The target was a bacterial DUF503 domain-containing protein.

Target sequence: MRIAAITFRLHAPWVHSLKEKRMIVKSIIGKLQSRFHVSAAEIDEQDTHQIIVVGVAAIVPHNAQADSLMDKISRFVEENCEAEIIDEEREVR

Starting nanobody sequence: DVQLVESGGGLVQPGGSLRLSCAASESIAGFYALAWYRQGPGEQRELVAVIYRRGSTYYADSVKGRFTISRDNAKNMVYLLMSNLRPEDTAVYYCNRNERAPWGQGTQVTVSS

A model of the two together, with the target as the first chain:
Amino acid sequence: MRIAAITFRLHAPWVHSLKEKRMIVKSIIGKLQSRFHVSAAEIDEQDTHQIIVVGVAAIVPHNAQADSLMDKISRFVEENCEAEIIDEEREVR
Amino acid sequence: DVQLVESGGGLVQPGGSLRLSCAASESIAGFYALAWYRQGPGEQRELVAVIYRRGSTYYADSVKGRFTISRDNAKNMVYLLMSNLRPEDTAVYYCNRNERAPWGQGTQVTVSS
Repeated sequence: MRIAAITFRLHAPWVHSLKEKRMIVKSIIGKLQSRFHVSAAEIDEQDTHQIIVVGVAAIVPHNAQADSLMDKISRFVEENCEAEIIDEEREVR
Repeated sequence: DVQLVESGGGLVQPGGSLRLSCAASESIAGFYALAWYRQGPGEQRELVAVIYRRGSTYYADSVKGRFTISRDNAKNMVYLLMSNLRPEDTAVYYCNRNERAPWGQGTQVTVSS
């Protein structure tokens, strides 16, 4: 059993309020959970309106499945989030 | 680590133009974002412009409409075209990917009448 984990750093330069930020965060977390059966949450930068840090985690059987899943998640976030990815960190435990 | 080398700075009169260049030591095609920063005398380094992998851009309000960021993945280059320069644009300009150390030496832009 492996745990695949990704941290995304997203930039939303048009966001000027915590309300606007929360809408974006809830939207991408909901989409991730609906599509991939993952745990997802905002994990840092909660007080920075234009920076969103989201963590995503899933249980997979082997490293090859972890890599495949993380690739799919990364493409999904890039295609389905209004905020732009500026960095990601991957980990398999 | 990717090395990013800035060039193209110089002395220019107010209203003038410059194009800054940033050469990368390896392929930039896969980077999610590349950005220009600047640091004026006694100031903190500040974000100027970002170009994202999808091709969209972001500009600080102070430079919007005057500066244009671009990238050439085939040449591993990032550019900043600066127009209608003002004395307030005087700074050392740096190219970086998400504020990652080490920073390059930067390129000095001085706007003076």

Every structure and outcome here reflects how a computational model saw the interface, and none was measured at the bench.

## Variant 1: Tyr58

The first replacement changed the binder's tyrosine 58 to leucine (residues are numbered sequentially along each chain). In CDR2, the second binding loop, Tyr58 had rested against the target's His11 and Pro13. In a word, the prediction was worse, so the starting design stayed. Leu58 reached only Pro13, while the binder's Arg54 shifted its packing from target Glu78 to Glu84. Leucine probably covered this patch less well than a flat ring.

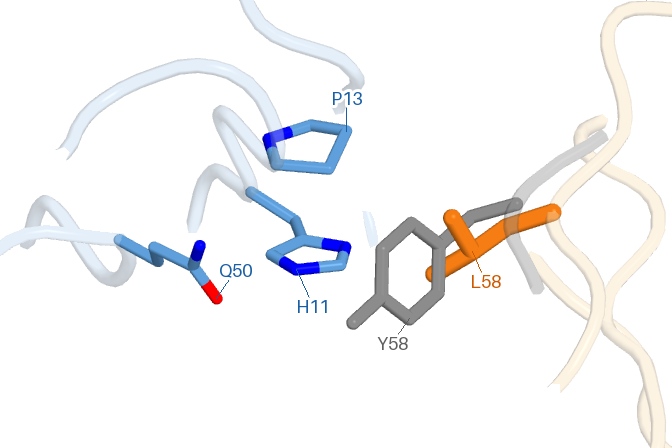
Tyrosine 58 to leucine, with the old side chain in gray, the new one in orange, and target His11, Pro13 and Gln50 in blue. These views use one predicted model apiece and draw its polar contacts as dashes; only those that persist from model to model count as bonds in the text.

## Variant 2: Tyr52 and Tyr58

This variant changed tyrosine 52 to phenylalanine and tyrosine 58 to asparagine, both in CDR2. Tyr52 had hydrogen-bonded to target His11 and lain against His11, Glu84 and Ile86, while Tyr58 had touched His11 and Pro13. In the model, the pair appeared to leave the nanobody far worse at binding than the starting design. No reliable pose emerged. Losing Tyr52's hydroxyl was a plausible cause, though this variant could not separate the replacements.

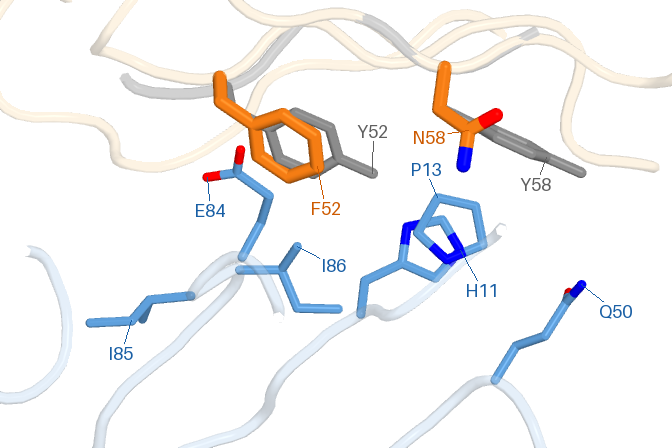
Tyrosine 52 to phenylalanine and tyrosine 58 to asparagine, laid onto the earlier pose near target His11, Pro13, Glu84 and Ile86.

## Variant 3: Tyr52 and Arg53

Next came tyrosine 52 to asparagine and arginine 53 to histidine. These CDR2 neighbors had supplied, respectively, the hydrogen bond to target His11 and a salt bridge to target Glu78. Once both replacements were made, the predicted interaction was severely undermined. The model could not place the binder with confidence. The shorter side chains may have failed to reach their partners, and histidine is usually uncharged.

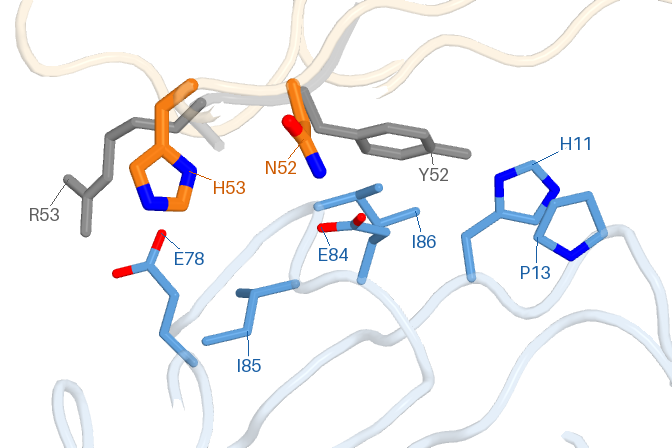
Tyrosine 52 to asparagine and arginine 53 to histidine, overlaid on the earlier pose beside target His11, Glu78, Glu84 and Ile86.

## Variant 4: Asn98

In CDR3, changing asparagine 98 to tryptophan replaced a side chain that had hydrogen-bonded to target Asp87. The one-word verdict on predicted binding was better, and this became the best design so far. Trp98 gave up that bond and settled against target His11 and Ile86. Burying a broad ring likely repaid more than a polar bond for which water competes.

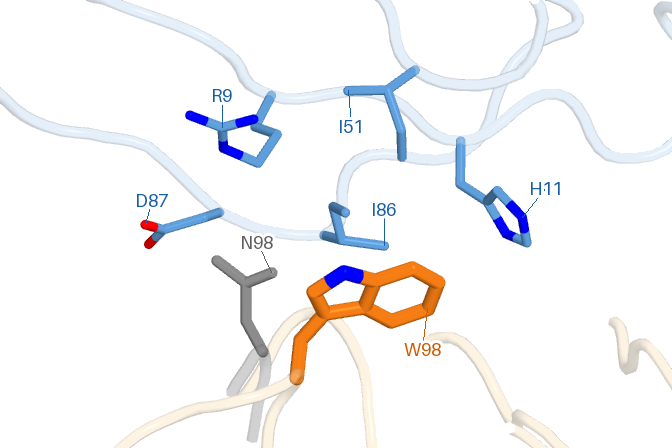
Asparagine 98 to tryptophan, with target Arg9, His11, Ile51, Ile86 and Asp87.

## Variant 5: Tyr32 and Arg54

With Trp98 carried forward, this variant changed tyrosine 32 to glutamate and arginine 54 to lysine. Tyr32, in CDR1, had lain along target residues Ile85 through Glu88, hydrogen-bonding to Glu88. Arg54, in CDR2, had formed a salt bridge with target Glu84 and hydrogen bonds to the backbone of Glu78, Cys81 and Glu82.

As modelled, the binder seemed far worse at holding its target than the best design so far, and it had no dependable pose. Glutamate may have been repelled by this acidic stretch, and lysine cannot reproduce arginine's spread of hydrogen bonds. Either could have been responsible.

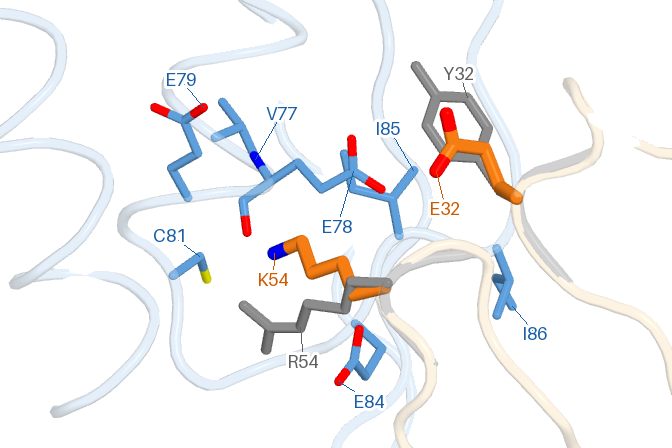
Tyrosine 32 to glutamate and arginine 54 to lysine, laid onto the earlier pose near target Glu78, Cys81, Glu84, Ile85 and Ile86.

## Variant 6: Arg53

Changing arginine 53 to proline removed a CDR2 salt bridge to target Glu78. With proline in place, the computed interaction was weakened. Pro53 touched target Ile85, and other contacts rearranged: binder Phe31 met target Glu88, binder Ala33 bonded backbone to backbone with Ile86, and binder Arg97 paired with Asp87. However, binder Tyr32 lost its packing against Ile85 and Ile86 and its hydrogen bond to Glu88. The gains apparently did not cover the losses.

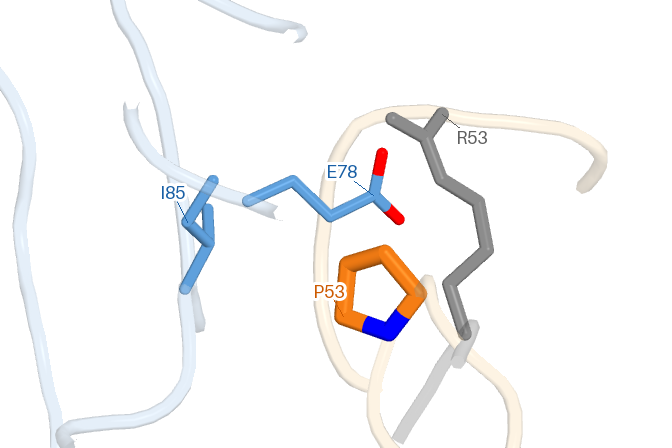
Arginine 53 to proline, with target Glu78 and Ile85.

## Variant 7: Tyr52

The replacement of tyrosine 52 to tryptophan enlarged the CDR2 ring that had bonded to target His11 and leaned on Glu84 and Ile86. Summed up briefly, the prediction was far worse. No convincing arrangement of the complex remained. Being aromatic was evidently not enough here, perhaps because tryptophan could not put a polar group where tyrosine had.

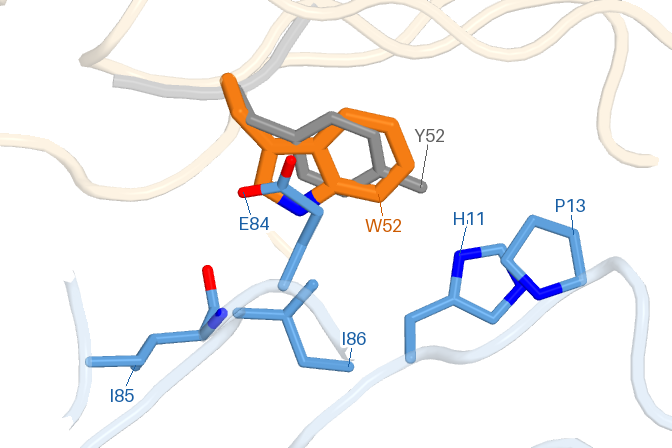
Tyrosine 52 to tryptophan, superimposed on the earlier pose with target His11, Glu84 and Ile86.

## Variant 8: Tyr32, Tyr58 and Ala101

Each loop received a replacement: tyrosine 32 to tryptophan, tyrosine 58 to histidine and alanine 101 to isoleucine. Tyr32 had covered target Ile85 through Glu88, Tyr58 had touched His11 and Pro13, and Ala101 had made no lasting contact. Together they appeared to leave the modelled nanobody better at binding, and all were carried forward.

Trp32 lost the hydrogen bond to target Glu88 but kept the old packing and extended it to Ser74 and Glu78 on the helix. His58 touched only target Pro13, and Ile101 still had no consistent partner. The wider reach of Trp32 was a plausible explanation, but no variant isolated it.

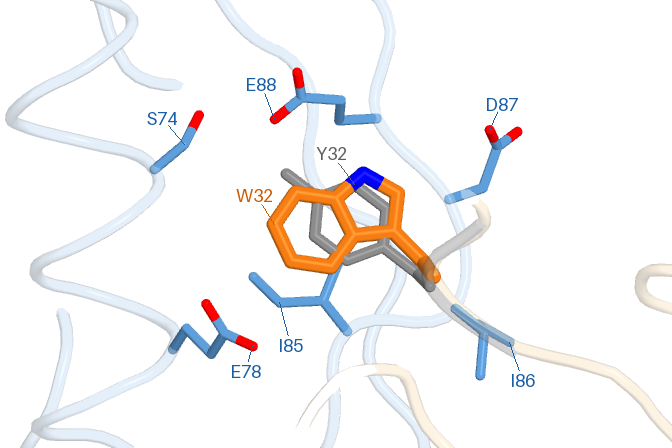
Tyrosine 32 to tryptophan, with target Ser74, Glu78 and Ile85 through Glu88.

## Variant 9: Arg54

This variant changed arginine 54 to leucine. The CDR2 arginine had lain against target Glu78 and Glu84, paired with Glu84's charge, and hydrogen-bonded to the backbone of Glu78 and Cys81. After the replacement, the predicted interaction was badly undermined, and the binder's placement became uncertain. Leucine has neither a charge nor side-chain hydrogen-bond donors, so it probably left this polar site unsatisfied.

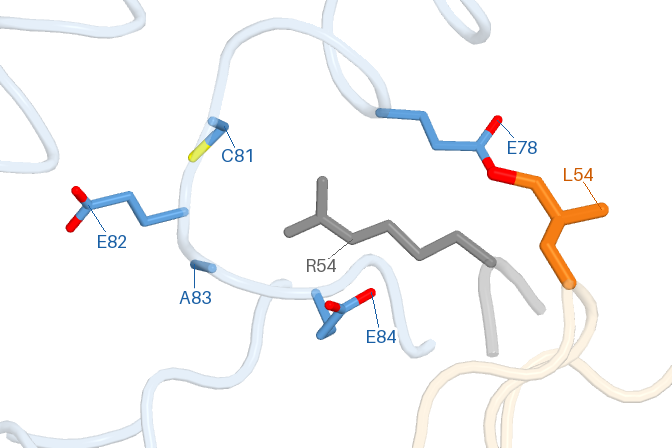
Arginine 54 to leucine, with target Glu78 and Cys81 through Glu84.

## Variant 10: Ser56

Changing serine 56 to histidine altered a CDR2 residue that had hydrogen-bonded to target Glu84. If one word had to describe the predicted effect, it would be neutral, and the best design so far kept its serine. His56 preserved the bond and added packing against Glu84. The position seemed to have room for a larger polar group, although extra contact brought no clear benefit.

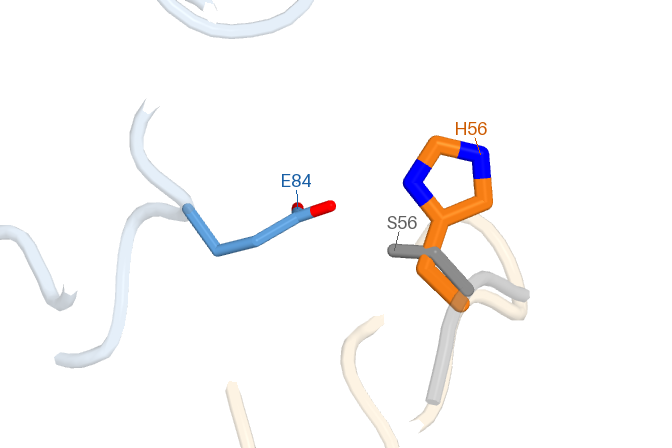
Serine 56 to histidine, with target Glu84.

## Variant 11: Tyr52, Arg53 and Arg54

Consecutive CDR2 residues changed together: tyrosine 52 to leucine, arginine 53 to isoleucine and arginine 54 to proline. Their polar partners on the target had included His11, Glu78 and Glu84, respectively. In the model's view, the binder came out far worse at engaging the target, with no trustworthy pose. Stripping charges and hydrogen-bonding groups from a loop facing an acidic surface was the likely cause, and proline may also have distorted it.

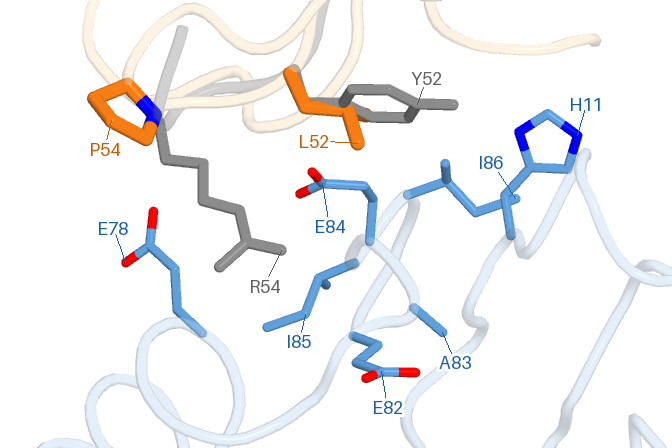
Tyrosine 52 to leucine and arginine 54 to proline, laid onto the earlier pose near target His11, Glu78, Glu84 and Ile86.

## Variant 12: Tyr52

Here tyrosine 52 to phenylalanine was tested alone, at the CDR2 position that had bonded to target His11 and touched Glu84 and Ile86. Once the hydroxyl was gone, the computed interaction was greatly weakened. The model no longer settled on a pose. Because phenylalanine keeps the ring, this was the cleanest evidence that the hydroxyl mattered, presumably through its bond to His11.

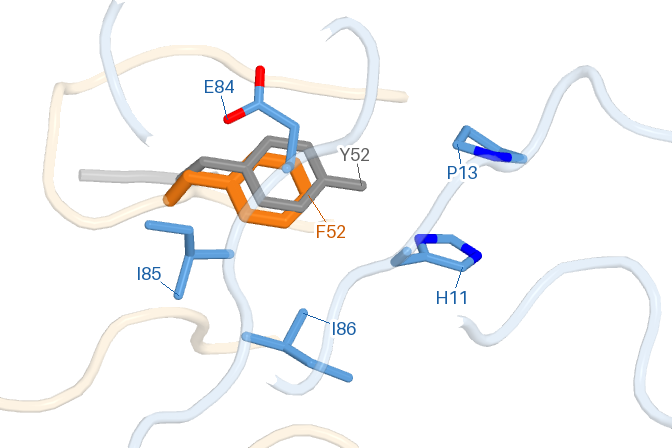
Tyrosine 52 to phenylalanine, with target His11, Pro13 and Glu84 through Ile86.

## Variant 13: Ala33

In CDR1, alanine 33 to leucine enlarged a side chain that had sat against target Ile86. The short verdict from the model was far worse. Leu33 still touched Ile86, but binder Trp32 lost contact with target Ser74. The added bulk may have nudged its neighbor, though so small a change in contacts did not fully explain the drop.

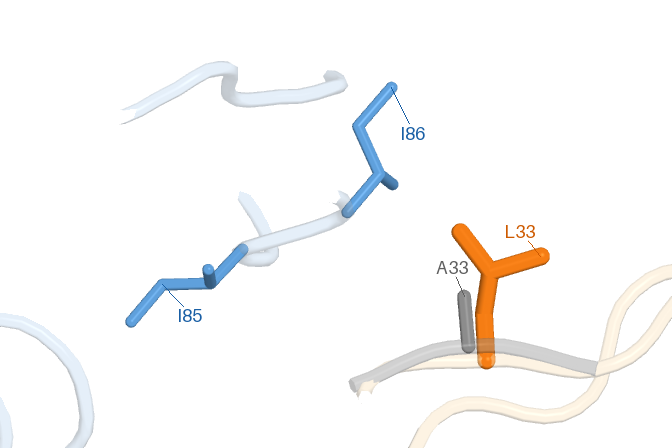
Alanine 33 to leucine, with target Ile85 and Ile86.

## Variant 14: Val50 and Ser56

This variant combined valine 50 to isoleucine with serine 56 to asparagine, both in CDR2. Val50 had lacked a steady partner, while Ser56 had hydrogen-bonded to target Glu84. In the model, the pair appeared to make the nanobody a better binder, and it became the best design so far.

Ile50 grazed target His11 and Ile86, and Asn56 both bonded to and rested against Glu84. Elsewhere, binder Arg54 gained a hydrogen bond to the target's Glu82 backbone, and binder Trp98 reached target Ile51. The fit probably grew snugger, but neither replacement could be credited alone.

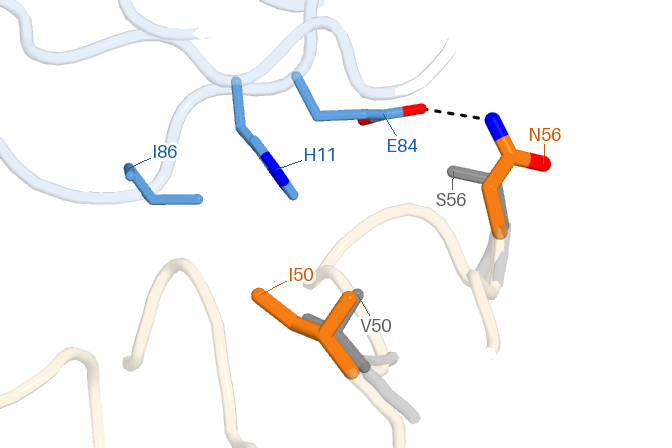
Serine 56 to asparagine and valine 50 to isoleucine, with target His11, Glu84 and Ile86.

## Variant 15: Ala33 and Trp98

The next replacements were alanine 33 to phenylalanine in CDR1 and tryptophan 98 to phenylalanine in CDR3. Both old residues had touched target Ile86, and Trp98 had also met His11 and Ile51. With these changes made, the predicted interaction was sharply undermined.

Both phenylalanines contacted Ile86, and Phe98 kept His11 but lost Ile51. Binder Trp32 came away from target Ser74 and Glu78, and binder Arg54 lost its bond to Glu82. Crowding at position 33 would fit the leucine result, though the smaller ring at 98 may have contributed.

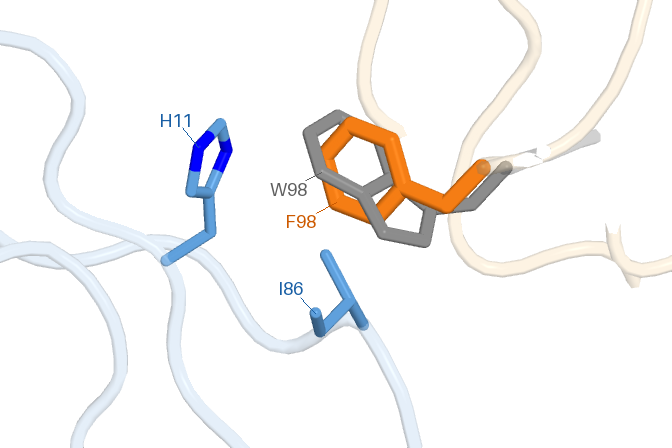
Tryptophan 98 to phenylalanine, with the old binder laid onto the new pose beside target His11 and Ile86.

## Variant 16: Ala33

Changing alanine 33 to glycine removed the CDR1 methyl group beside target Ile86. Put simply, predicted binding was far worse. No credible pose was found. Glycine may have left a gap or loosened the loop, and taken with the larger replacements, this suggested a site sized for alanine.

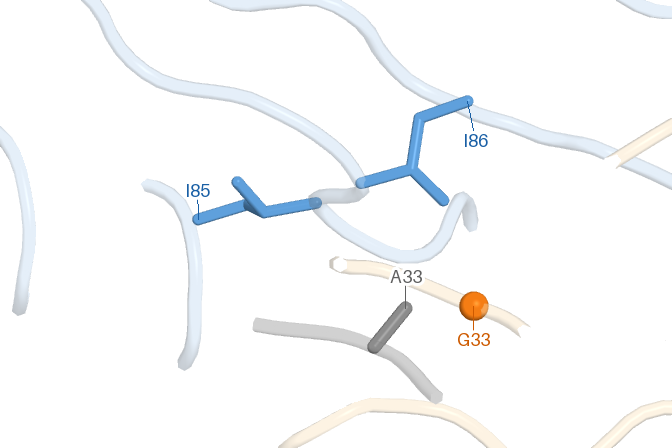
Alanine 33 to glycine, with target Ile85 and Ile86.

## Variant 17: Ile50 and Tyr52

In CDR2, this variant returned isoleucine 50 to valine and changed tyrosine 52 to glutamate. Ile50 had brushed target His11 and Ile86, while Tyr52 had bonded to His11 and pressed against Glu84 and Ile86. The modelled binder appeared far less able to bind, and its position was left unresolved. Valine had served in earlier designs, so suspicion fell on glutamate, which removed the tyrosine and introduced negative charge near target Glu84.

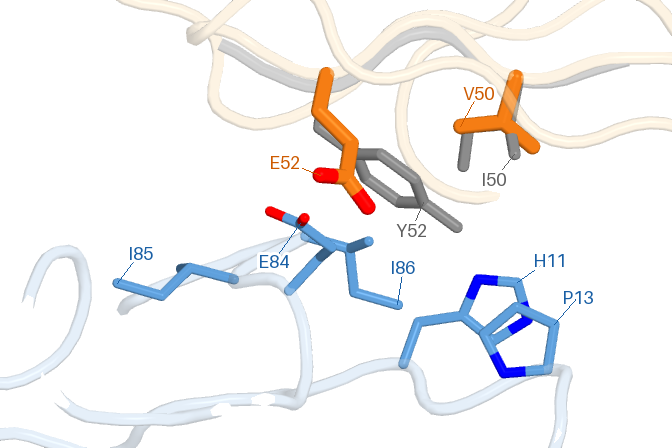
Tyrosine 52 to glutamate and isoleucine 50 to valine, overlaid on the earlier pose near target His11, Glu84 and Ile86.

## Variant 18: Arg100

In CDR3, arginine 100 to threonine replaced a residue that by then formed a salt bridge with target Asp87. Once this replacement was made, the expected interaction was much weaker. Thr100 only skimmed Asp87, and binder Arg54 lost its bond to the target's Glu82 backbone. A short, neutral side chain probably could not stand in for the charge pair.

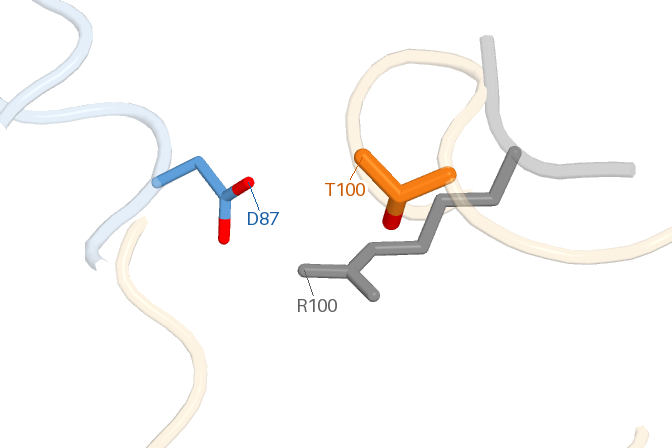
Arginine 100 to threonine, with target Asp87.

## What the predictions favored

The best design overall was variant 14, which had a confidently modelled interface and was predicted to bind far better than the start. It carried Trp32, Ile50, Asn56, His58, Trp98 and Ile101 as its replacements.

Final sequence: DVQLVESGGGLVQPGGSLRLSCAASESIAGFWALAWYRQGPGEQRELVAIIYRRGNTHYADSVKGRFTISRDNAKNMVYLLMSNLRPEDTAVYYCNRWERIPWGQGTQVTVSS

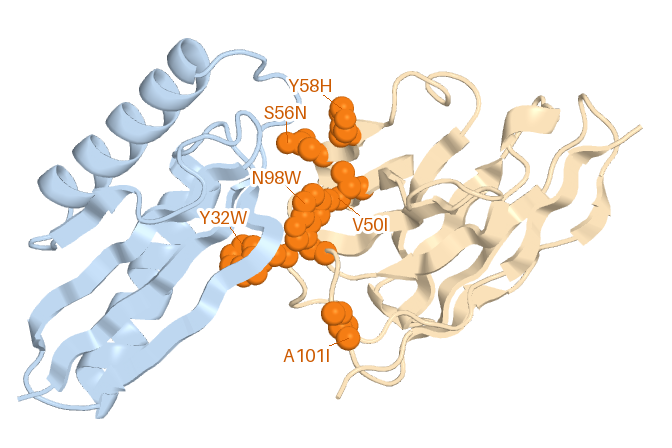
The whole final complex, with the target in pale blue, the binder in pale orange, and side chains that differ from the start as orange spheres.

The predictions favored a binder that packed closely around target Ile86 and met the surrounding acidic residues with positive charges. On the binder, that meant broad rings at 32 and 98, alanine at 33, and tyrosine at 52 to hydrogen-bond with target His11. Arginines at 53, 54 and 100 suited target Glu78, Glu84 and Asp87, respectively, with Arg54 also holding the target's backbone. Binder position 56 accepted several polar side chains that bonded to Glu84. Of the retained replacements, only Trp98 showed its benefit alone.

The changes to avoid, by these predictions, were replacing the binder's Tyr52 even with another aromatic residue, making Ala33 larger or smaller, putting leucine at 58, and trading the interface arginines for uncharged residues.